# A nanobody against a Mov34/MPN/PAD-1 family protein

How can a binder cover hydrophobic side chains while satisfying the polar groups and charges around them? That was the problem posed by a Mov34/MPN/PAD-1 family protein from Mycobacteriales, at a site where strands and loops meet a helix.

Target sequence: MNFSPSVIITDEAMDIMLTAGLAELPYETGGILAGFRTEDQVVVTRAAVVPDADSSRREYQLHKRSATEELARLKIGTSAVVGFVGDWHTHPADVPPSSIDVTSLEFVARSAGDLVALVVLPFHQGEPRPVHVRVGRQLGSARLNRRARVTIHHAPLTITSVKAEDLERSAESALKSKETPAT

Starting nanobody: QVQLQESGGGLVQAGGSLRLSCAASGRTSRVFTYGWFRQAPGKEREFVAAILVIADKTYDADSVKGRFAISRDNAKNTVYLQMNSLKPEDTAVYYCAAAVKIGDYGAPEDFQYWGQGTQVTVSS

Folding the sequences together gives this model.
Amino acid sequence: MNFSPSVIITDEAMDIMLTAGLAELPYETGGILAGFRTEDQVVVTRAAVVPDADSSRREYQLHKRSATEELARLKIGTSAVVGFVGDWHTHPADVPPSSIDVTSLEFVARSAGDLVALVVLPFHQGEPRPVHVRVGRQLGSARLNRRARVTIHHAPLTITSVKAEDLERSAESALKSKETPAT
Amino acid sequence: QVQLQESGGGLVQAGGSLRLSCAASGRTSRVFTYGWFRQAPGKEREFVAAILVIADKTYDADSVKGRFAISRDNAKNTVYLQMNSLKPEDTAVYYCAAAVKIGDYGAPEDFQYWGQGTQVTVSS
């Protein structure tokens, strides 16, 4: 089994996350990631902040209702291929995702029934540190047990200067080819 | 599987022009982006230009901006590199490349398929 996922994030989406993270220090912040998937890539074309009213130096929580509302706003005027692909949050210290973060990613992957990304942006003394990326992948169906199995992968990150709309337009062609292949 | 074949290289005087062609064949419907790279003797292969197939958007390296232009003939599955105002430092083997994965397209590892290359020599 040779599954090796990667995550692509646009400059635009990265800038939103970094700007929000810097502005909220020393508190955590976070939100949602939107874009599309290929067979083994999660392509993040857009990001949005979803404030946590209880946010502090404790762990950020992404509330489902707020995430759903913000996703709807993000999709206005975008390509139909744009959908939820994961979530992100910051750490005010240079630490990797916690076991709670990984458990949350497992739940999100199971709920989506597809590849999802977790992007964690750590800071140290107000400076950004290397980003941590994980991909959750739902395997199989729940028919054999009550919950579908989820695997968690470390994934390399590529930040792309290709504009979100250009990537999304290119994905529209791939999506159409997948749904209804020409004979 | 995508096959790429470059043509149009040669010897040209500084200030001159040359047009490179890259014929693509095979499973070209899966190609997301075509690119041109070049490699001078003793140097690393470097990005020159790329074109996103569906979006029809082009990206050029700063060193060639305003002088080189990538383009594509959709009907012929052919990618071109128009090179104007050539300089001796443009001397290199030029490679056509195709990407079937999403990337930044500024580095060779972003491309999965490569041609054999065509030599461009610019005399001073």

The structures were computed, and every change in binding was predicted rather than measured. Each mutant was made from the running best and compared with it. Numbering is sequential along each chain, not by an antibody scheme.

At the start, the binder's CDR2 lay against the target helix around D166 and S170. Its CDR3 touched the target's hydrophobic I8, F36 and V43 and hydrogen-bonded to Q41, T160 and S161.

## The helix and the neighbouring strand

I54→A, in CDR2, improved predicted binding. Isoleucine had touched target S170 and S173, whereas alanine kept only S170. In CDR3, Y105 gained target S161, I102 lost V43, and D104 lost a hydrogen bond to S161. These shifts did not clearly explain the gain, but the mutant became the running best.

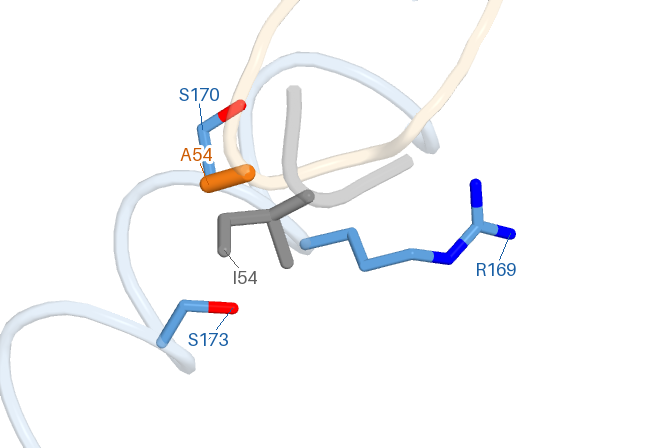
I54→A near target R169, S170 and S173, with the old side chain gray, the new one orange and target residues blue. These views use one predicted model apiece and draw its polar contacts as dashes; the description keeps to bonds found in a majority of the models.

G103→Y, in CDR3, gave a far poorer predicted binder. The glycine backbone had hydrogen-bonded to target T160, and with tyrosine the nanobody could not be placed reliably. A rigid ring may have been hard to accommodate beside the strand.

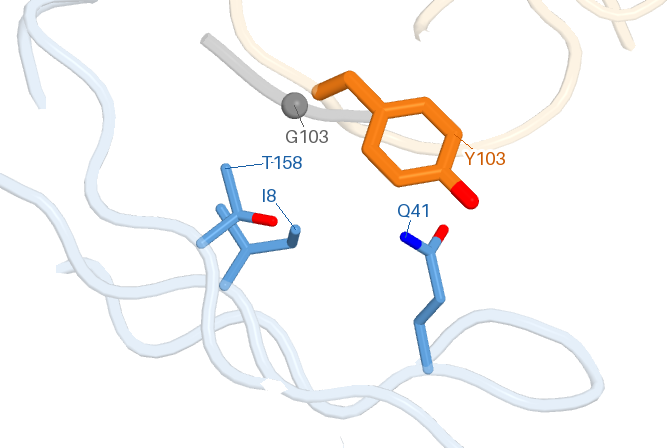
G103→Y with target I8, Q41 and T158.

Y59→F, in CDR2, left predicted binding essentially unchanged. Removing the hydroxyl cost the hydrogen bond to target D166, and the ring only grazed V162. Among other shifts, binder K57 formed a salt bridge with D166, which perhaps compensated. The running best kept its tyrosine.

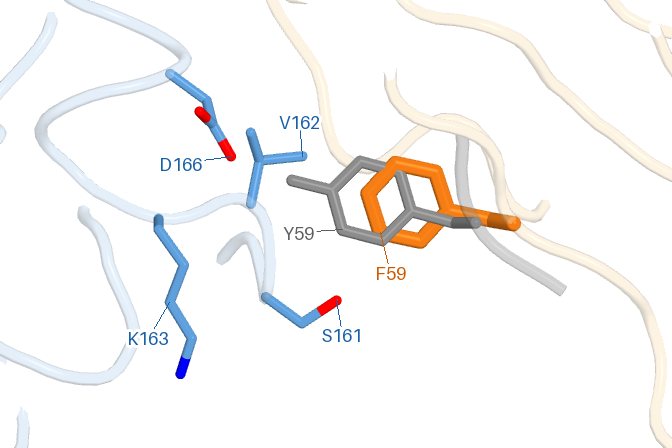
Y59→F with target S161, V162, K163 and D166.

## CDR3 and the hydrophobic patch

With L52→F in CDR2 and G103→F and D104→N in CDR3, the modelled interface deteriorated sharply. L52 had rested on target D166, G103 had bonded to T160, and D104 to the backbone of S161. No dependable pose remained, and the loss could not be assigned to any one mutation.

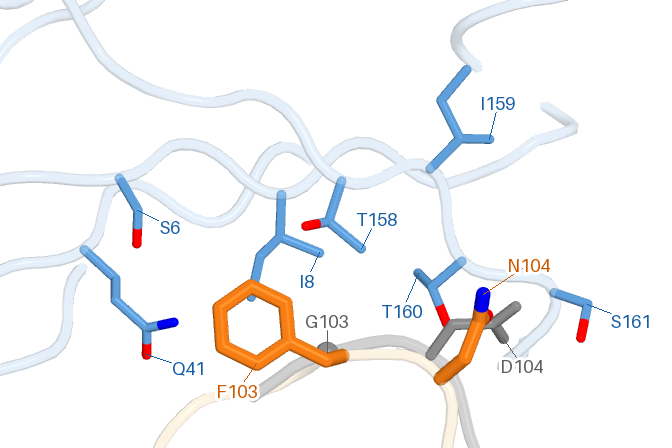
G103→F and D104→N with target I8, Q41, T160 and S161.

Y59→N in CDR2, with I102→M and D110→L in CDR3, made the nanobody much less likely to bind, by the model. Y59 had engaged target V162 and D166, and I102 had met I8 and F36, while D110 only brushed T158. The mutant's placement was too uncertain to show which mattered.

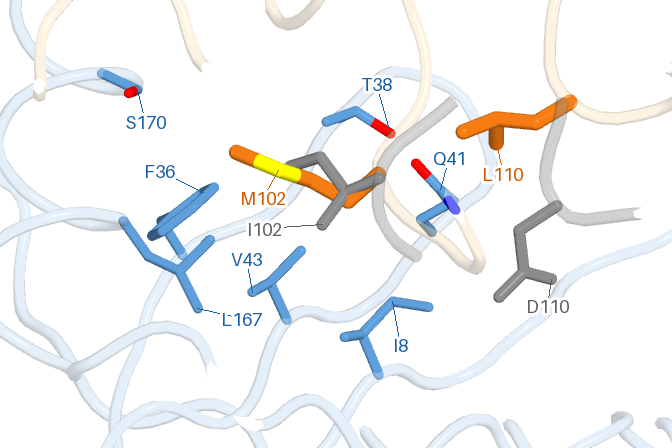
I102→M and D110→L with target I8, F36, Q41 and V43.

D104→L alone greatly reduced predicted binding. The aspartate had lain against target T160 and hydrogen-bonded to the S161 backbone. Leucine is similar in size, but its side chain cannot accept a hydrogen bond, a plausible reason why no credible complex emerged.

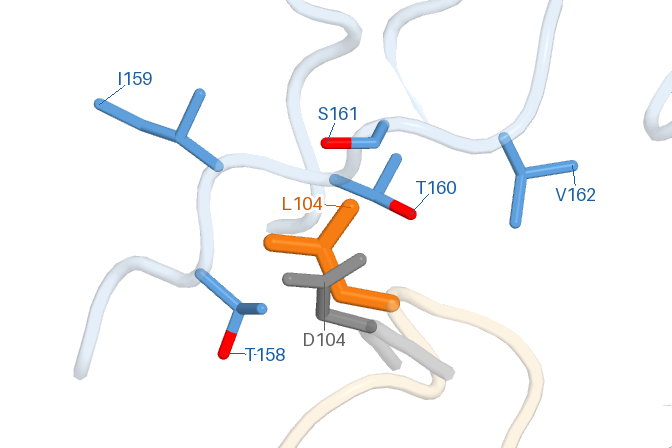
D104→L, laid onto the earlier pose, with target T160, S161 and V162.

I102→A yielded a much poorer predicted binder, with no settled pose. Isoleucine had covered target I8 and F36 while its backbone bonded to Q41. Alanine could in principle keep that bond, so lost hydrophobic contact was the likelier cause.

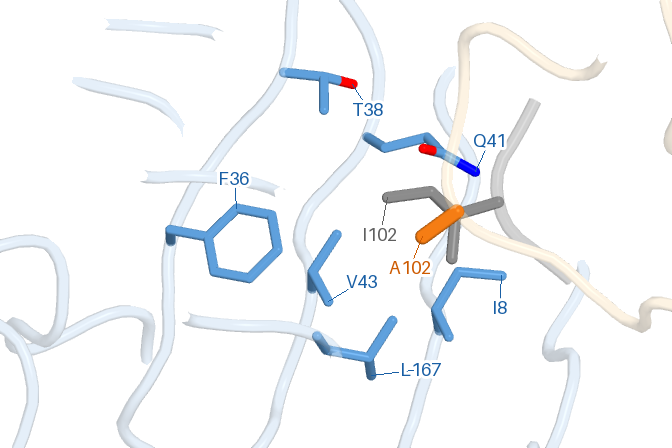
I102→A with target I8, F36, Q41 and V43.

With V53→L and A55→T in CDR2 and I102→F in CDR3, the modelled interface improved. Phenylalanine gave up target I8, kept F36 and the backbone bond to Q41, and reached T38, V43, L167, S170 and A171. Threonine added target D166 to alanine's contact with R169, while position 53 had no stable contact before or after.

Elsewhere, binder F32 met target A174, K57 paired with D166, and D104 regained a bond to S161, although Y59 loosened from V162 and Y105 left S161. A ring spanning the gap from strand to helix was an attractive explanation, but no mutant isolated it. All three mutations entered the running best.

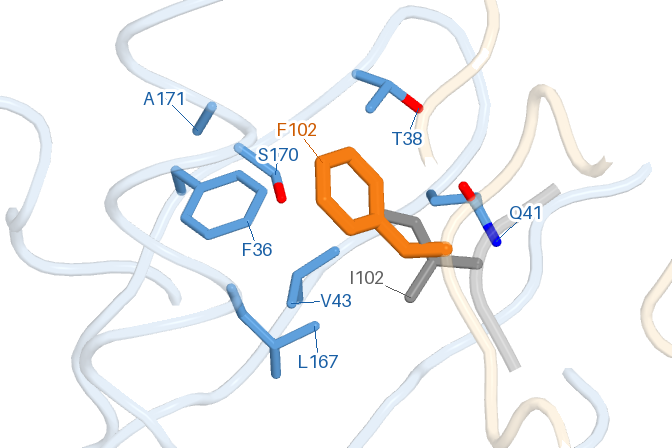
I102→F with target F36, T38, V43, L167, S170 and A171.

## The polar contacts of CDR2 and CDR3

K57→R and Y59→P in CDR2, with Y105→I in CDR3, reduced predicted binding severely. K57 had formed a salt bridge with target D166, Y105 had leaned on V162, and Y59 had skimmed both. The nanobody now sat differently, with R57 bonded to the backbone of target L157 and neither P59 nor I105 in lasting contact.

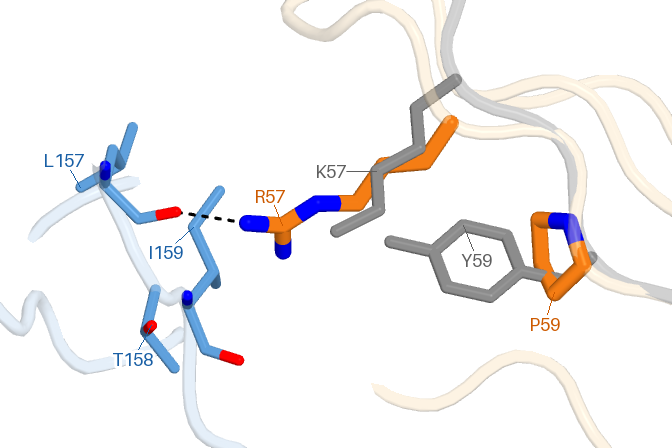
K57→R and Y59→P, with the old binder laid onto the new pose, near target L157, T158 and I159.

After D104→K, the nanobody was far less likely to bind, by the model. Aspartate had bonded to the side chain and backbone of target S161, and lysine gave no trustworthy pose. Since neutral leucine had also fared badly, the missing hydrogen-bond acceptor seemed a better explanation than positive charge alone.

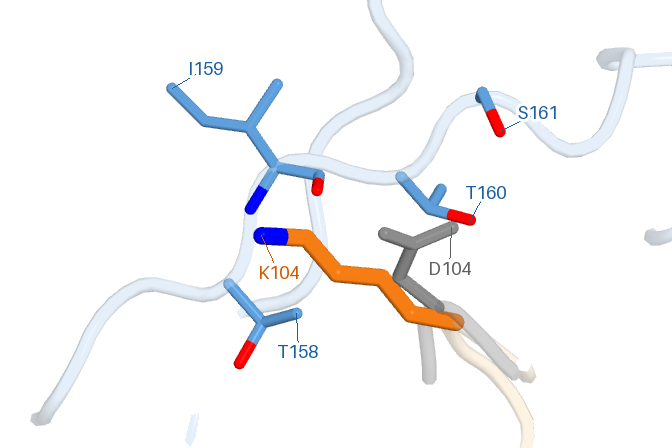
D104→K, laid onto the earlier pose, with target T158, I159, T160 and S161.

S29→R in CDR1, with F102→E and D104→N in CDR3, produced a far poorer predicted binder that could not be positioned with confidence. S29 had made no persistent contact, whereas F102 had occupied the hydrophobic patch and D104 had held target S161. Burying a carboxylate beside target F36 and V43 was probably costly, though the other mutations may have contributed.

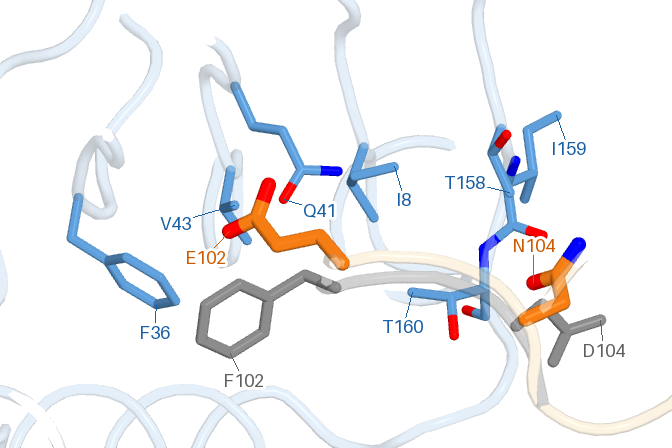
F102→E and D104→N, laid onto the earlier pose, with target F36, Q41, V43 and T160.

## CDR1 and the helix face

R30→S, in CDR1, greatly improved predicted binding. Neither residue touched the target consistently. Binder Y105 regained contact with target S161, and D104 lost its bond to that side chain. The contacts did not account for so large a gain, which may have been indirect. S30 was carried into the running best.

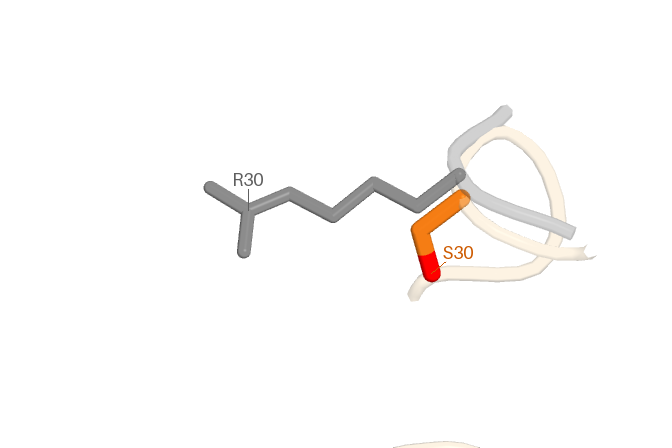
R30→S, with no target residue close enough to be drawn.

T55→R, in CDR2, made a poorer predicted binder. Threonine had sat against target D166 and R169. Arginine formed a salt bridge with D166 but brought its positive charge near R169, and binder L52 lost contact with D166. Repulsion and lost packing may have outweighed the new ion pair.

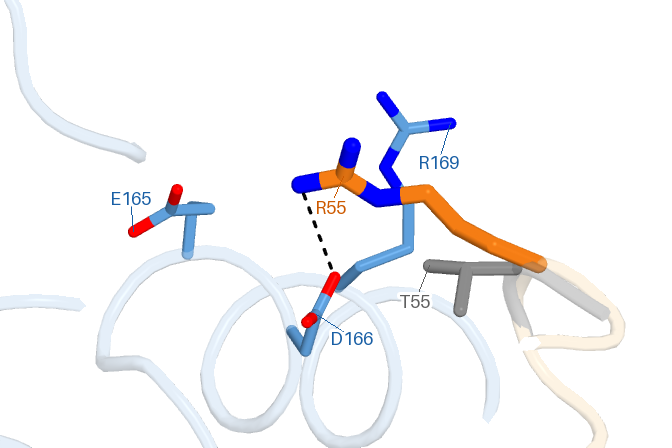
T55→R with target E165, D166 and R169.

## CDR3 along the strands

Under K101→E, F102→Y and Y105→R, all in CDR3, the modelled interface deteriorated badly. K101 had paired with target D40, F102 had filled the hydrophobic patch, and Y105 had covered S161 and V162. No reliable pose was found. An acid facing D40 or a buried hydroxyl could each have hurt, as could losing the ring at 105.

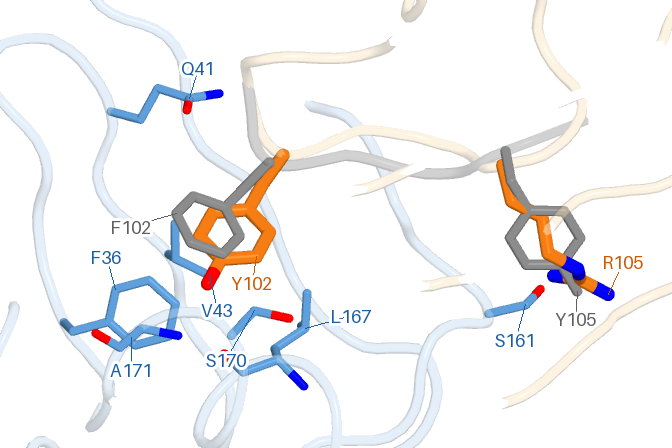
F102→Y and Y105→R, laid onto the earlier pose, with target F36, V43, S161 and S170.

Y59→R in CDR2, with G103→R and Y105→F in CDR3, reduced predicted binding. R59 traded faint contacts for a hydrogen bond to target S161, and F105 kept V162 but lost S161. R103 preserved the backbone bond to T160 and added a bond to T158, so a long side chain could fit there. Despite other new contacts, binder D104 lost its bond to T160 and T55 left D166, which may have offset the gains.

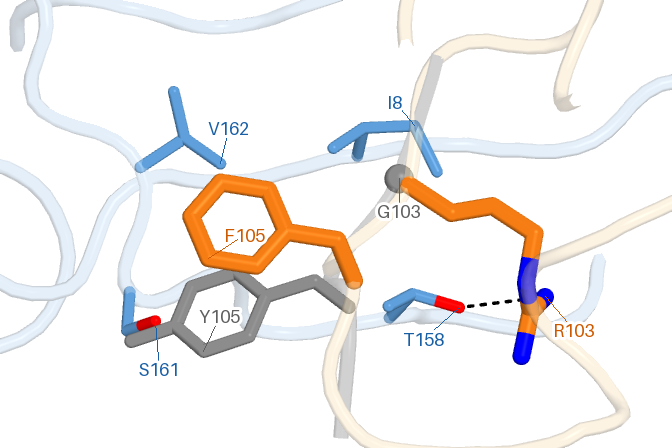
G103→R and Y105→F with target I8, T158, S161 and V162.

A54→P in CDR2, with G103→K and D104→M in CDR3, left the nanobody much less likely to bind, by the model. A54 had touched target R169 and S170, while G103 and D104 had bonded along T160 and S161. The lack of a convincing pose echoed the other D104 replacements, although the mutations could not be separated.

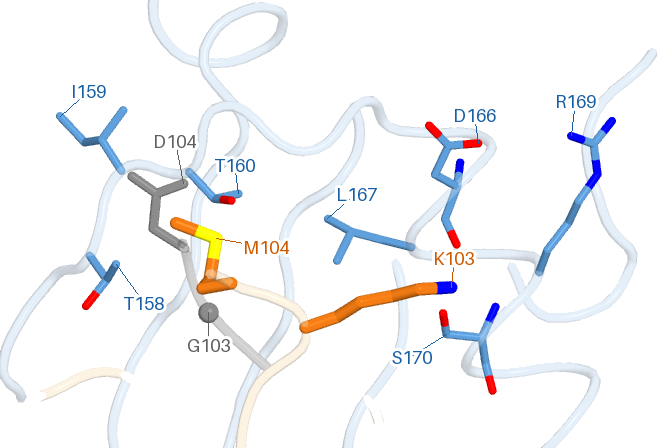
G103→K and D104→M, laid onto the earlier pose, with target T158, T160, D166 and S170.

## The whole interface

The overall best carried R30→S, V53→L, I54→A, A55→T and I102→F, and was a far better predicted binder than the starting nanobody.

Final sequence: QVQLQESGGGLVQAGGSLRLSCAASGRTSSVFTYGWFRQAPGKEREFVAAILLATDKTYDADSVKGRFAISRDNAKNTVYLQMNSLKPEDTAVYYCAAAVKFGDYGAPEDFQYWGQGTQVTVSS

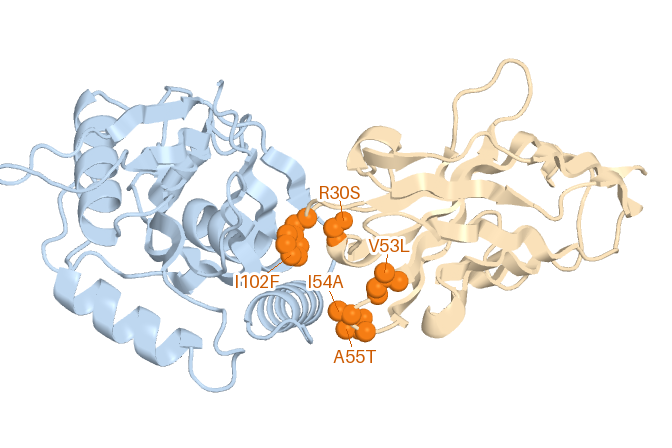
The final complex, with the target pale blue, the binder pale orange and side chains that differ from the start as orange spheres.

The predictions favored an interface carried by CDR3. They preferred a large hydrophobic side chain at 102, with phenylalanine reaching from target F36 and V43 to the helix, and aspartate at 104 to bond with T160 and S161. Around these, the best design kept K101 opposite target D40, G103 against T160 and Y105 over V162.

Along the helix, they favored compact residues at binder positions 54 and 55, with L52 and K57 meeting target D166, while the Y59 hydroxyl was dispensable. In CDR1, F32 touched target A174, and serine was strongly preferred to arginine at 30 for reasons the contacts left open.

They disfavored shrinking 102 to alanine, replacing the aspartate at 104, an aromatic ring at 103 and arginine at 55 beside target R169. Polar groups at 102 also looked unfavorable, although those were tried only alongside other mutations.